The target was a PD(D/E)XK endonuclease domain-containing protein from Methanococcus maripaludis, possibly a single domain of it.

Target sequence: MVAINSKSVGNLGEAKVLCKFVELRIPVYVPFGDNEKADLVADFGGKLQRIQVKTSIKAEDGKMIFDLTSTLTKNKKYIRRKYEDGEIDYFALYNVTRDKIYLVPYSEPKTVMFIRYEQPKNRQSKKVHLEEDYLIDNVLGKIDENYVTINEFVNCTVDEVVA

Starting minibinder: GEEEEIIEEIFRGIDELVRSLERLLVEIVEALRKPGADPGNPDAEEENERLLKVFIKALKLIIEIIKDIEEIRRRQEDDRHH

Predicted complex (target, then binder):
Amino acid sequence: MVAINSKSVGNLGEAKVLCKFVELRIPVYVPFGDNEKADLVADFGGKLQRIQVKTSIKAEDGKMIFDLTSTLTKNKKYIRRKYEDGEIDYFALYNVTRDKIYLVPYSEPKTVMFIRYEQPKNRQSKKVHLEEDYLIDNVLGKIDENYVTINEFVNCTVDEVVA
Amino acid sequence: GEEEEIIEEIFRGIDELVRSLERLLVEIVEALRKPGADPGNPDAEEENERLLKVFIKALKLIIEIIKDIEEIRRRQEDDRHH
Repeated sequence: MVAINSKSVGNLGEAKVLCKFVELRIPVYVPFGDNEKADLVADFGGKLQRIQVKTSIKAEDGKMIFDLTSTLTKNKKYIRRKYEDGEIDYFALYNVTRDKIYLVPYSEPKTVMFIRYEQPKNRQSKKVHLEEDYLIDNVLGKIDENYVTINEFVNCTVDEVVA
Repeated sequence: GEEEEIIEEIFRGIDELVRSLERLLVEIVEALRKPGADPGNPDAEEENERLLKVFIKALKLIIEIIKDIEEIRRRQEDDRHH
């Protein structure tokens, strides 16, 4: 089985997220020296937020699955761990197949998150993370409604901006 | 197969990123030509520097992906011919 380097898939997600923040006119900063804990810093209405990007490829059975763990090199070995309180403020989750970016506030150490783009078959009573609640445009619209409208400044030259 | 479909999805993502980078570059150039973009304006210089760093980072990320995919395809070609 030929495996694409997980770093390359992560690089795609990081680039997608960076460009998305620029499109949304959200100031974004790249850390010096390949900061280990957060991939980027974004200014949400005057508050700097540490953002970690996670990328998944597949979208199947109405859901996407994101691995929220970090990989550390310790004594020349790779160790997987959860992000702890105070290390990051948000996950930015990119799915390659759907070409969608989600923004999820950090709340507690987790290893995985499921985001559904279709309702579950059996109407589960447990908490279900619906795509609409985490789409980056929707989340940022709730934080500051002015951020989305800034990108409508010139519609004649931007194909990706929805009027 | 499955690997080829994933690579195709990644290339589609790269193509969209290149278009986004083209738009970002236009914004940087236009910011340098606007009346408020004088060399002595520290706010405009900081904004341009920030955007340039973002542009360079995104470009480096894309280059690393392309190198990885080309290496994978080179190995696949070698395996088929050996």

All structures and all shifts in binding described here were computed, and none was measured.

Under the binder change I14V, predicted affinity for the target held steady. The isoleucine, on the binder's first helix, only grazed target L12, and valine did the same, so the missing methyl group apparently mattered little. The parent sequence was kept.

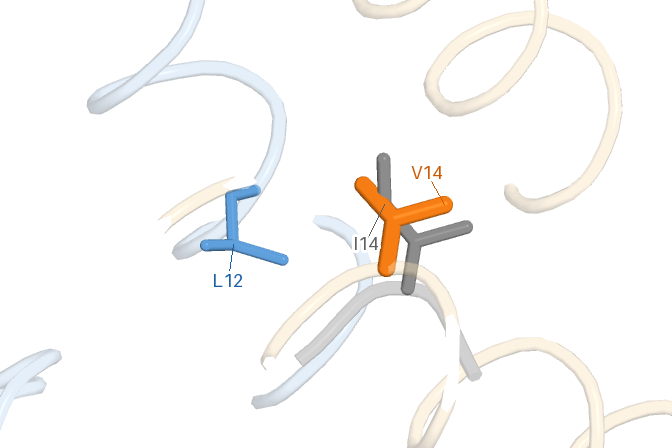
I14V beside target L12, with the old side chain in gray, the new one in orange and target residues in blue. Only one of the repeated predictions is pictured each time, with dashes for its possible hydrogen bonds; the text follows the consensus of the predictions, so the two can differ.

Consequence of I6Y/G40S/V54T: greatly weakened predicted binding. On the first helix, the tyrosine kept I6's contact with target I57 but traded target I4 for N5. On the second, the threonine still met target L18 but traded V28 for V22. Loop position 40 had no stable contact either way. Binder E2 also lost its salt bridge to target K58, and binder R50 its hydrogen bond to the backbone of target V28. Adding hydroxyl groups at two hydrophobic contacts may have been costly, though neither was tested alone.

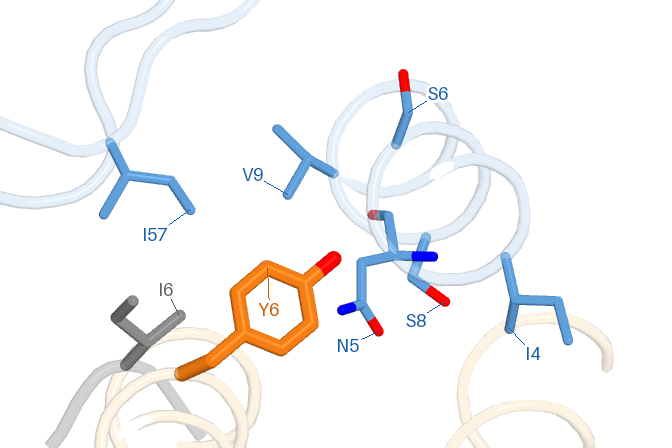
I6Y with target I4, N5 and I57.

The L17F/L61E mutant was predicted to bind far more weakly than the parent sequence. No reliable pose emerged, leaving only the old contacts to reason from. Binder L17 had rested on target A15, K16 and C19, and binder L61 on N11, E14 and A15 of the same target helix. Phenylalanine may have been too bulky, or the new glutamate repelled by target E14.

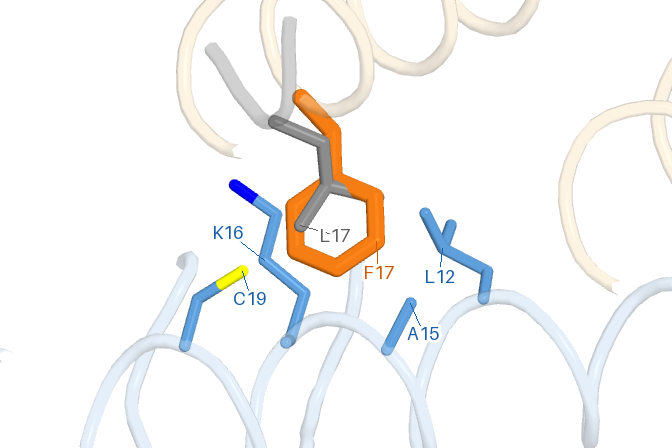
L17F laid onto the parent sequence's pose, with target L12, A15, K16 and C19.

Under E3M/R50F, predicted affinity fell sharply, and the binder could not be placed with confidence. Binder E3 had only brushed target M1. R50, on the second helix, had lain against target P27 and Y29 and hydrogen-bonded to the V28 backbone. Phenylalanine cannot donate that bond, which made R50F the likelier cause.

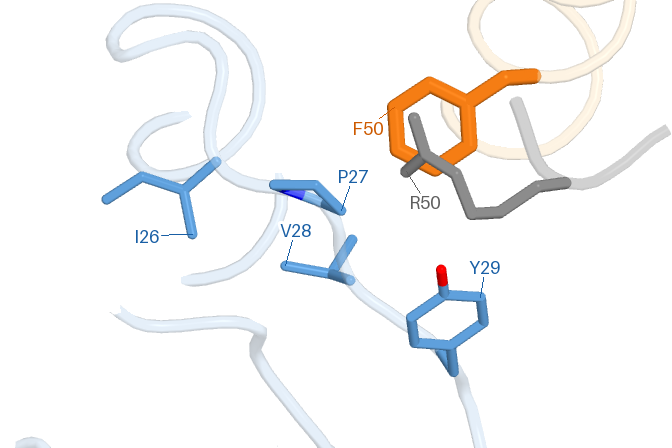
R50F with target P27, V28 and Y29.

Consequence of S20I/R23N/R50F: much weaker predicted binding, again without a dependable pose. On the first helix, S20 had touched target C19 and hydrogen-bonded to target E23, with which binder R23 formed a salt bridge. The changes removed that hydroxyl and that charge along with the arginine at 50. Both R50F mutants had fared badly, but its own share remained unknown.

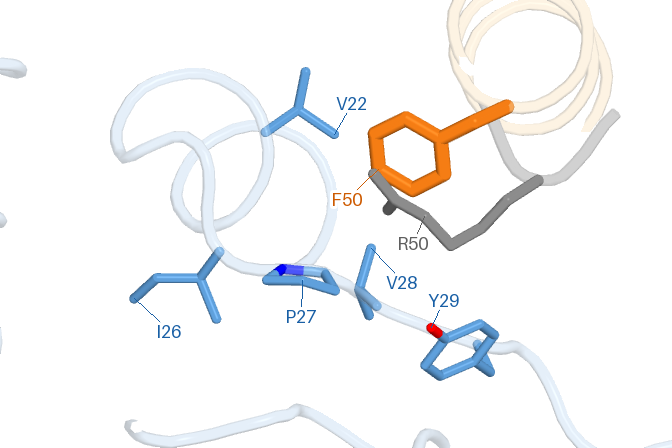
R50F with target V22, P27, V28 and Y29.

For L17Y/V54Y, modelled binding was far weaker than that of the parent sequence, and the pose was uncertain. Binder L17 had fitted against target A15, K16 and C19, and binder V54 against target L18 and V28. Large, rigid rings at these compact contacts could plausibly have held the binder's helices away from the target.

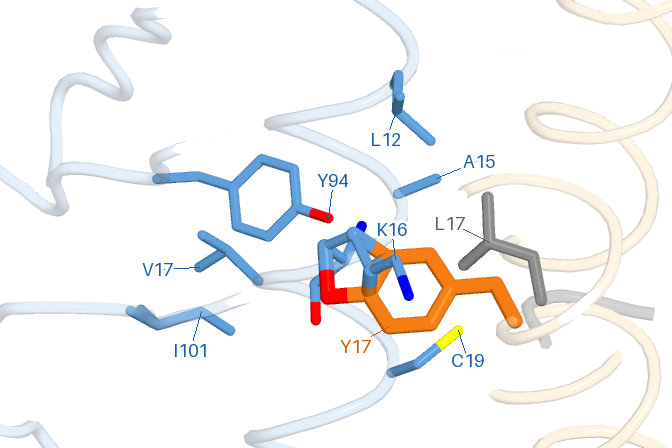
L17Y among target L12, A15, K16 and C19.

Under E27Y, predicted affinity went down. The glutamate, on the first helix, had formed a salt bridge with target R25, whereas the tyrosine leaned on target F153. Binder L51 also gained contact with target V22. The new packing seemingly did not repay the lost charge pair, and the starting design remained the parent sequence.

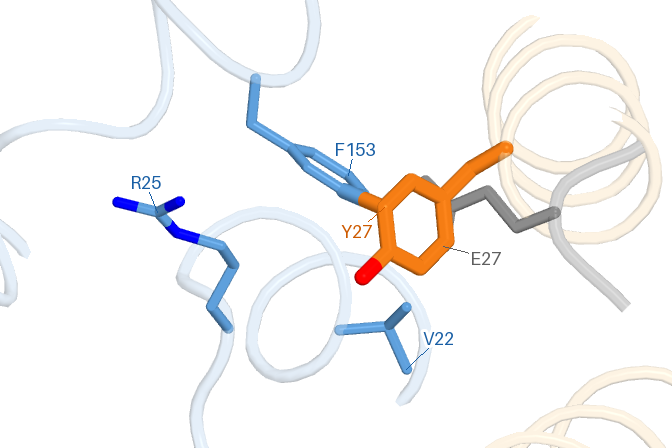
E27Y with target V22, R25 and F153.

Consequence of E9L/L51M/I65A: strengthened predicted binding. E9 had just reached the target's V96 and T97 loop, while leucine packed against T97. Position 51 had no stable contact before or after. On the second helix, I65 had covered target S8, N11 and L12, and alanine retained only L12. Binder I10 now met target V9, binder E64 met target N11, and binder D68 switched its hydrogen bond from target S8 to N11. The smaller residue may have let the helix settle differently while leucine added nonpolar contact, but the effects were not separated. This mutant became the parent sequence.

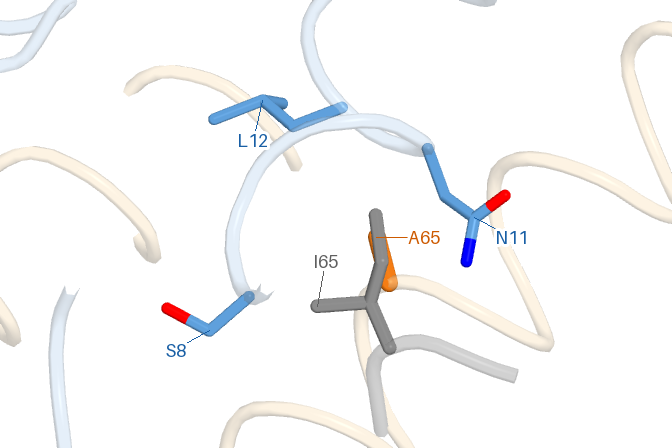
I65A facing target S8, N11 and L12.

The E16D/V54F/L61F mutant was computed to bind far more weakly than the parent sequence, with no trustworthy pose. Binder E16 had made only glancing contact with target K16. Binder V54 had sat on target L18 and V28, and binder L61 on target N11, E14 and A15. Crowding by the rings was a reasonable guess, consistent with the earlier mutant carrying V54Y.

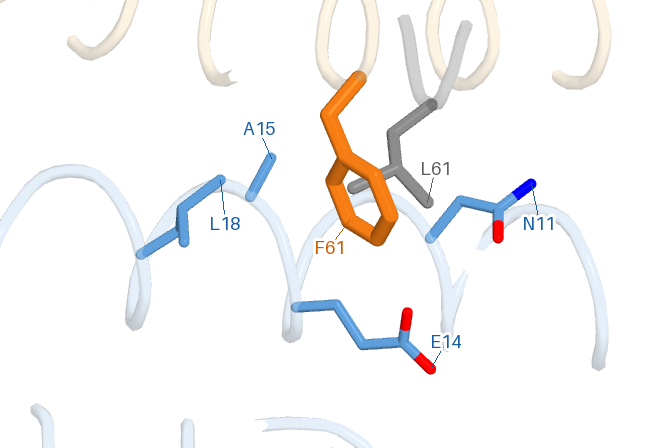
L61F with target N11, E14, A15 and L18.

Under G13R, predicted affinity went up. The glycine, on the first helix, had scarcely reached target L12 and K16. Arginine packed against both and against target D99, formed a salt bridge with D99, and hydrogen-bonded to the backbone of target V96 and T97. Binder L9 gained target V96 and binder L17 gained target L12, while I6 and I10 let go of target I57 and L12, respectively. A long, positive side chain appeared well suited to an acid flanked by backbone carbonyls. This single change was carried into the parent sequence.

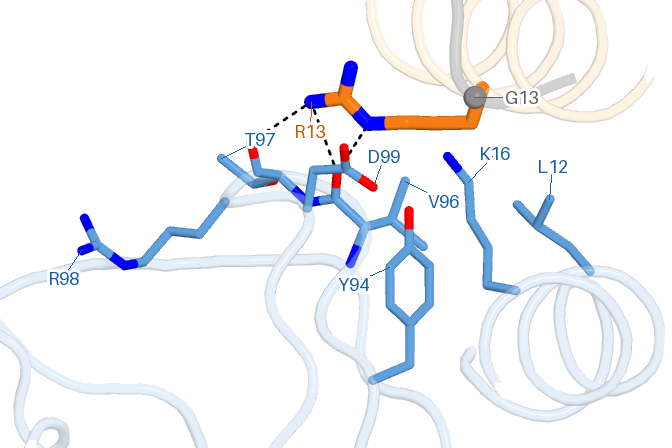
G13R with target L12, K16, V96, T97 and D99.

Consequence of I6Q/E16L/I69E: weakened predicted binding. Glutamine at 6 lay against target I57 instead of I4, and binder I7 lost target I4 too. Leucine at 16 removed a like charge near target D99, but also the salt bridge that E16 now made with target K16. Position 69, previously without stable contact, hydrogen-bonded to target S8. The losses probably outweighed that gain, and as with I6Y, leaving target I4 accompanied a poorer result.

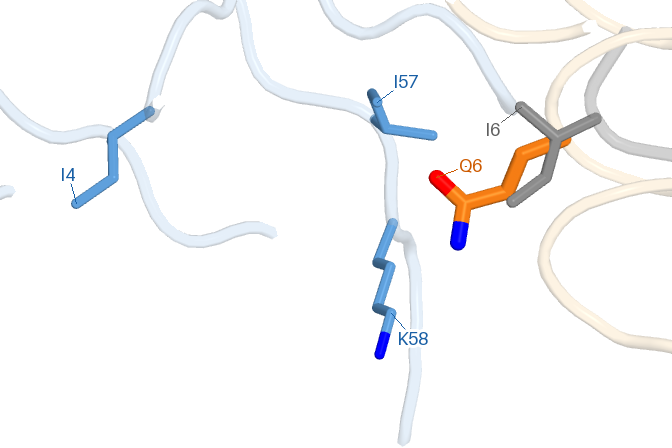
I6Q with target I4, I57 and K58.

With I72Q, modelled binding was on par with that of the parent sequence, which was retained. This second-helix position moved from target I4 to S8, and binder E2 came near the like-charged target E60. The hydrophobic contact made by I72 seemed replaceable.

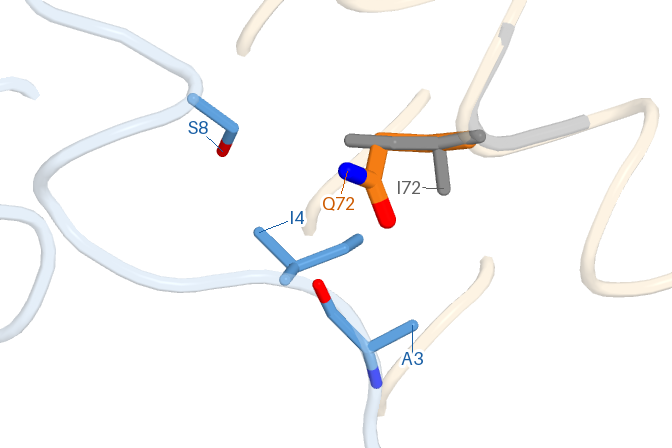
I72Q with target A3, I4 and S8.

Under P39G/F55T, predicted affinity rose. Loop position 39 made no stable contact in either form, and threonine at 55 only skimmed target V22, where phenylalanine had made no lasting contact. Elsewhere, binder E3 gained packing and a backbone hydrogen bond at target I4, and binder I14 settled on target L12. Binder R13 lost its packing on target L12 and K16, and binder E16 its salt bridge. Direct contacts at the changed sites did not explain the gain, which may have come from a shift in the binder's own structure. Both changes joined the parent sequence.

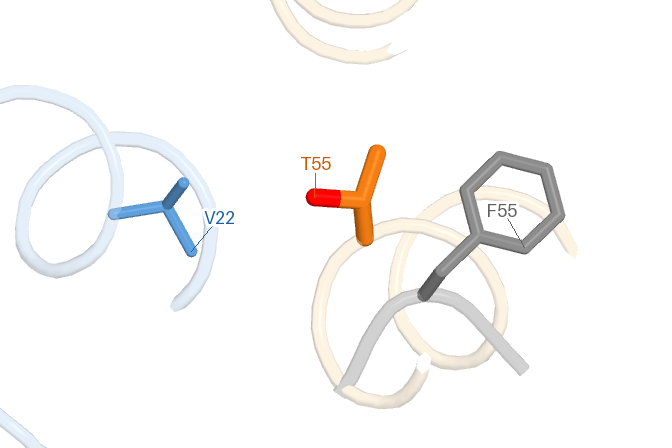
F55T near target V22.

Consequence of E47G: preserved predicted binding. The glutamate, on the second helix, had been at the fringe of target R25, and glycine made no stable contact. Binder E27 formed a salt bridge with R25, while binder K57 slipped off target L18. E47 apparently contributed little, and the change was not kept.

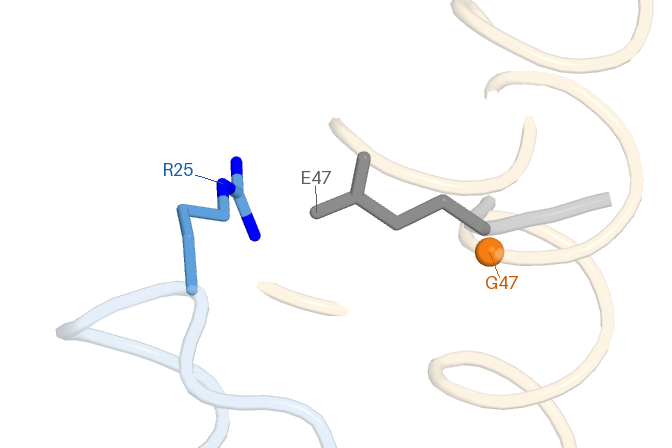
E47G near target R25.

The E3V/L61N/I72S mutant was predicted to bind about as well as the parent sequence and did not replace it. Valine gave up E3's packing and hydrogen bond at target I4, barely reaching target A3. Asparagine kept L61's contacts with target N11 and A15 and hydrogen-bonded to target E14. Serine exchanged I72's packing on target V2 and I4 for a hydrogen bond to target S8. Position 61 thus tolerated a neutral polar residue of about leucine's size, at least in this combination.

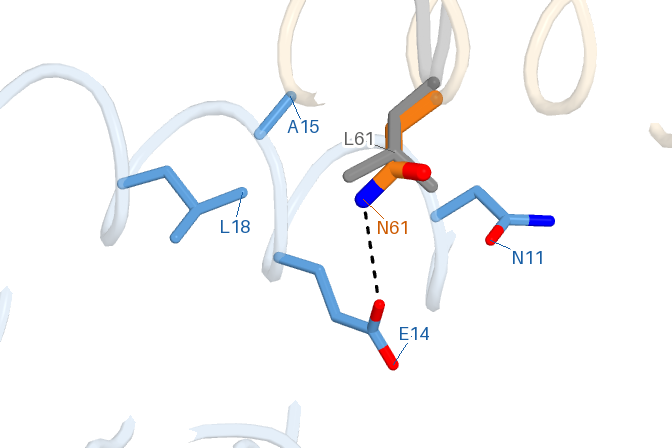
L61N with target N11, E14, A15 and L18.

Under Q76W, predicted affinity held steady. Near the binder's C-terminus, tryptophan kept the glutamine's hydrogen bond to the target V2 backbone and added packing on target M1 and I4. Binder E3 lost its hold on target I4, so gain and loss may have cancelled. The parent sequence stood.

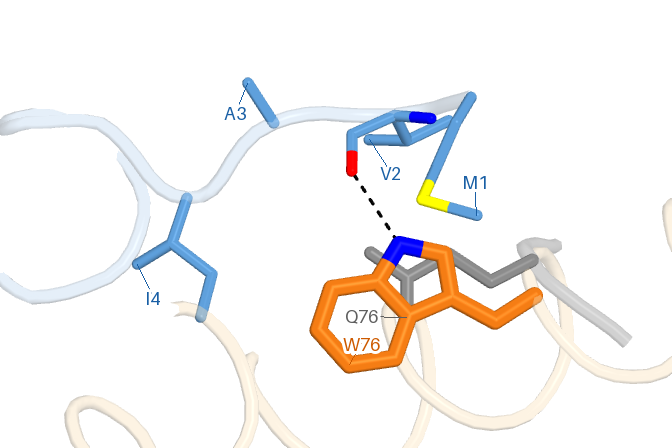
Q76W with target M1, V2, A3 and I4.

Consequence of E3Q/E47D/Q76L: essentially unaltered predicted binding. Glutamine at 3 kept the hydrogen bond to the target I4 backbone but not the packing, aspartate at 47 lost a faint contact with target R25, and leucine at 76 packed on target V2 in place of hydrogen-bonding to it. These peripheral positions again seemed permissive, and none of the changes was adopted.

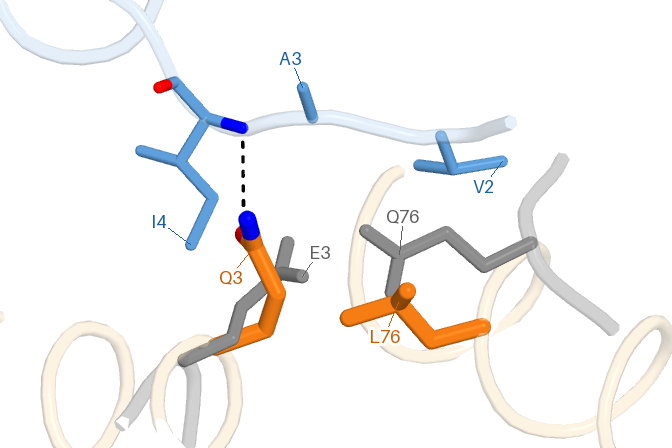
E3Q and Q76L with target V2, A3 and I4.

For R13Y/E47Y/L61V, computed binding was far weaker than that of the parent sequence. Tyrosine at 13 lay against target V96 and D99, without arginine's salt bridge or its hydrogen bonds to the target backbone. Tyrosine at 47, where glutamate had hardly made contact, packed on target R25 and P27 and hydrogen-bonded to the R25 backbone. Valine at 61 kept target N11 and A15 but lost E14. Given the gain from G13R alone, losing the arginine was the leading suspect, though the other changes may have contributed.

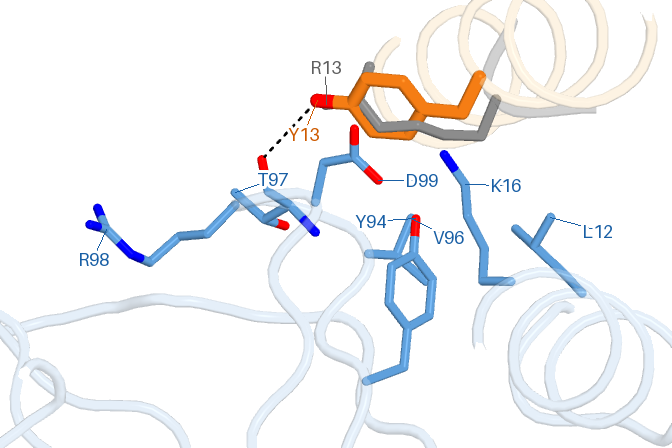
R13Y with target V96, T97 and D99.

The best design overall carried E9L/G13R/P39G/L51M/F55T/I65A. It was predicted to bind far better than the starting design, with a confidently modelled interface.

Final minibinder: GEEEEIIELIFRRIDELVRSLERLLVEIVEALRKPGADGGNPDAEEENERMLKVTIKALKLIIEAIKDIEEIRRRQEDDRHH

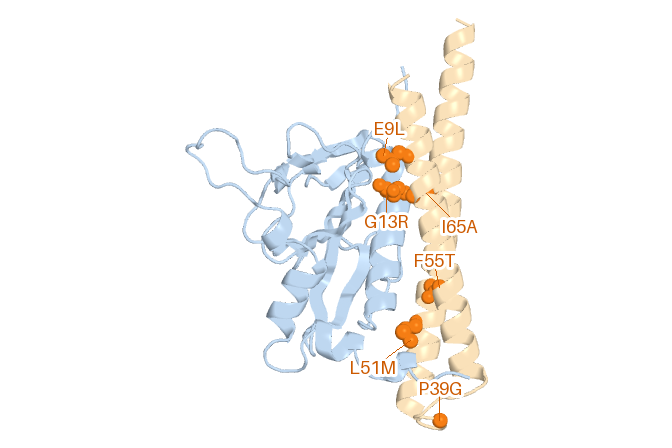
The final complex, with the target in pale blue, the binder in pale orange and the side chains that differ from the start as orange spheres.

Against this target, the predictions favored arginine at binder position 13, pairing with target D99 and the V96 and T97 backbone, which was the only gain traced to a single change. Beside it, they favored leucine at 9 on the same loop. Binder L17, V54, A58, L61 and A65 covered the target helix from N11 to C19, where small or medium, mostly aliphatic side chains were preferred, with asparagine tolerated at 61. Binder I6 and I7 held target I4. Leucine at 9 and alanine at 65 came together with M51, and G39 with T55, so none earned separate credit. Positions 3, 14, 47, 72 and 76 accepted some substitutions without predicted gain.

The predictions argued against aromatic rings at binder positions 17, 54 and 61, threonine at 54, glutamate at 61, tyrosine or glutamine at 6, and replacing R13 or R50, although all of that evidence came from combined changes. They also disfavored trading E27, a salt-bridge partner for target R25, for tyrosine.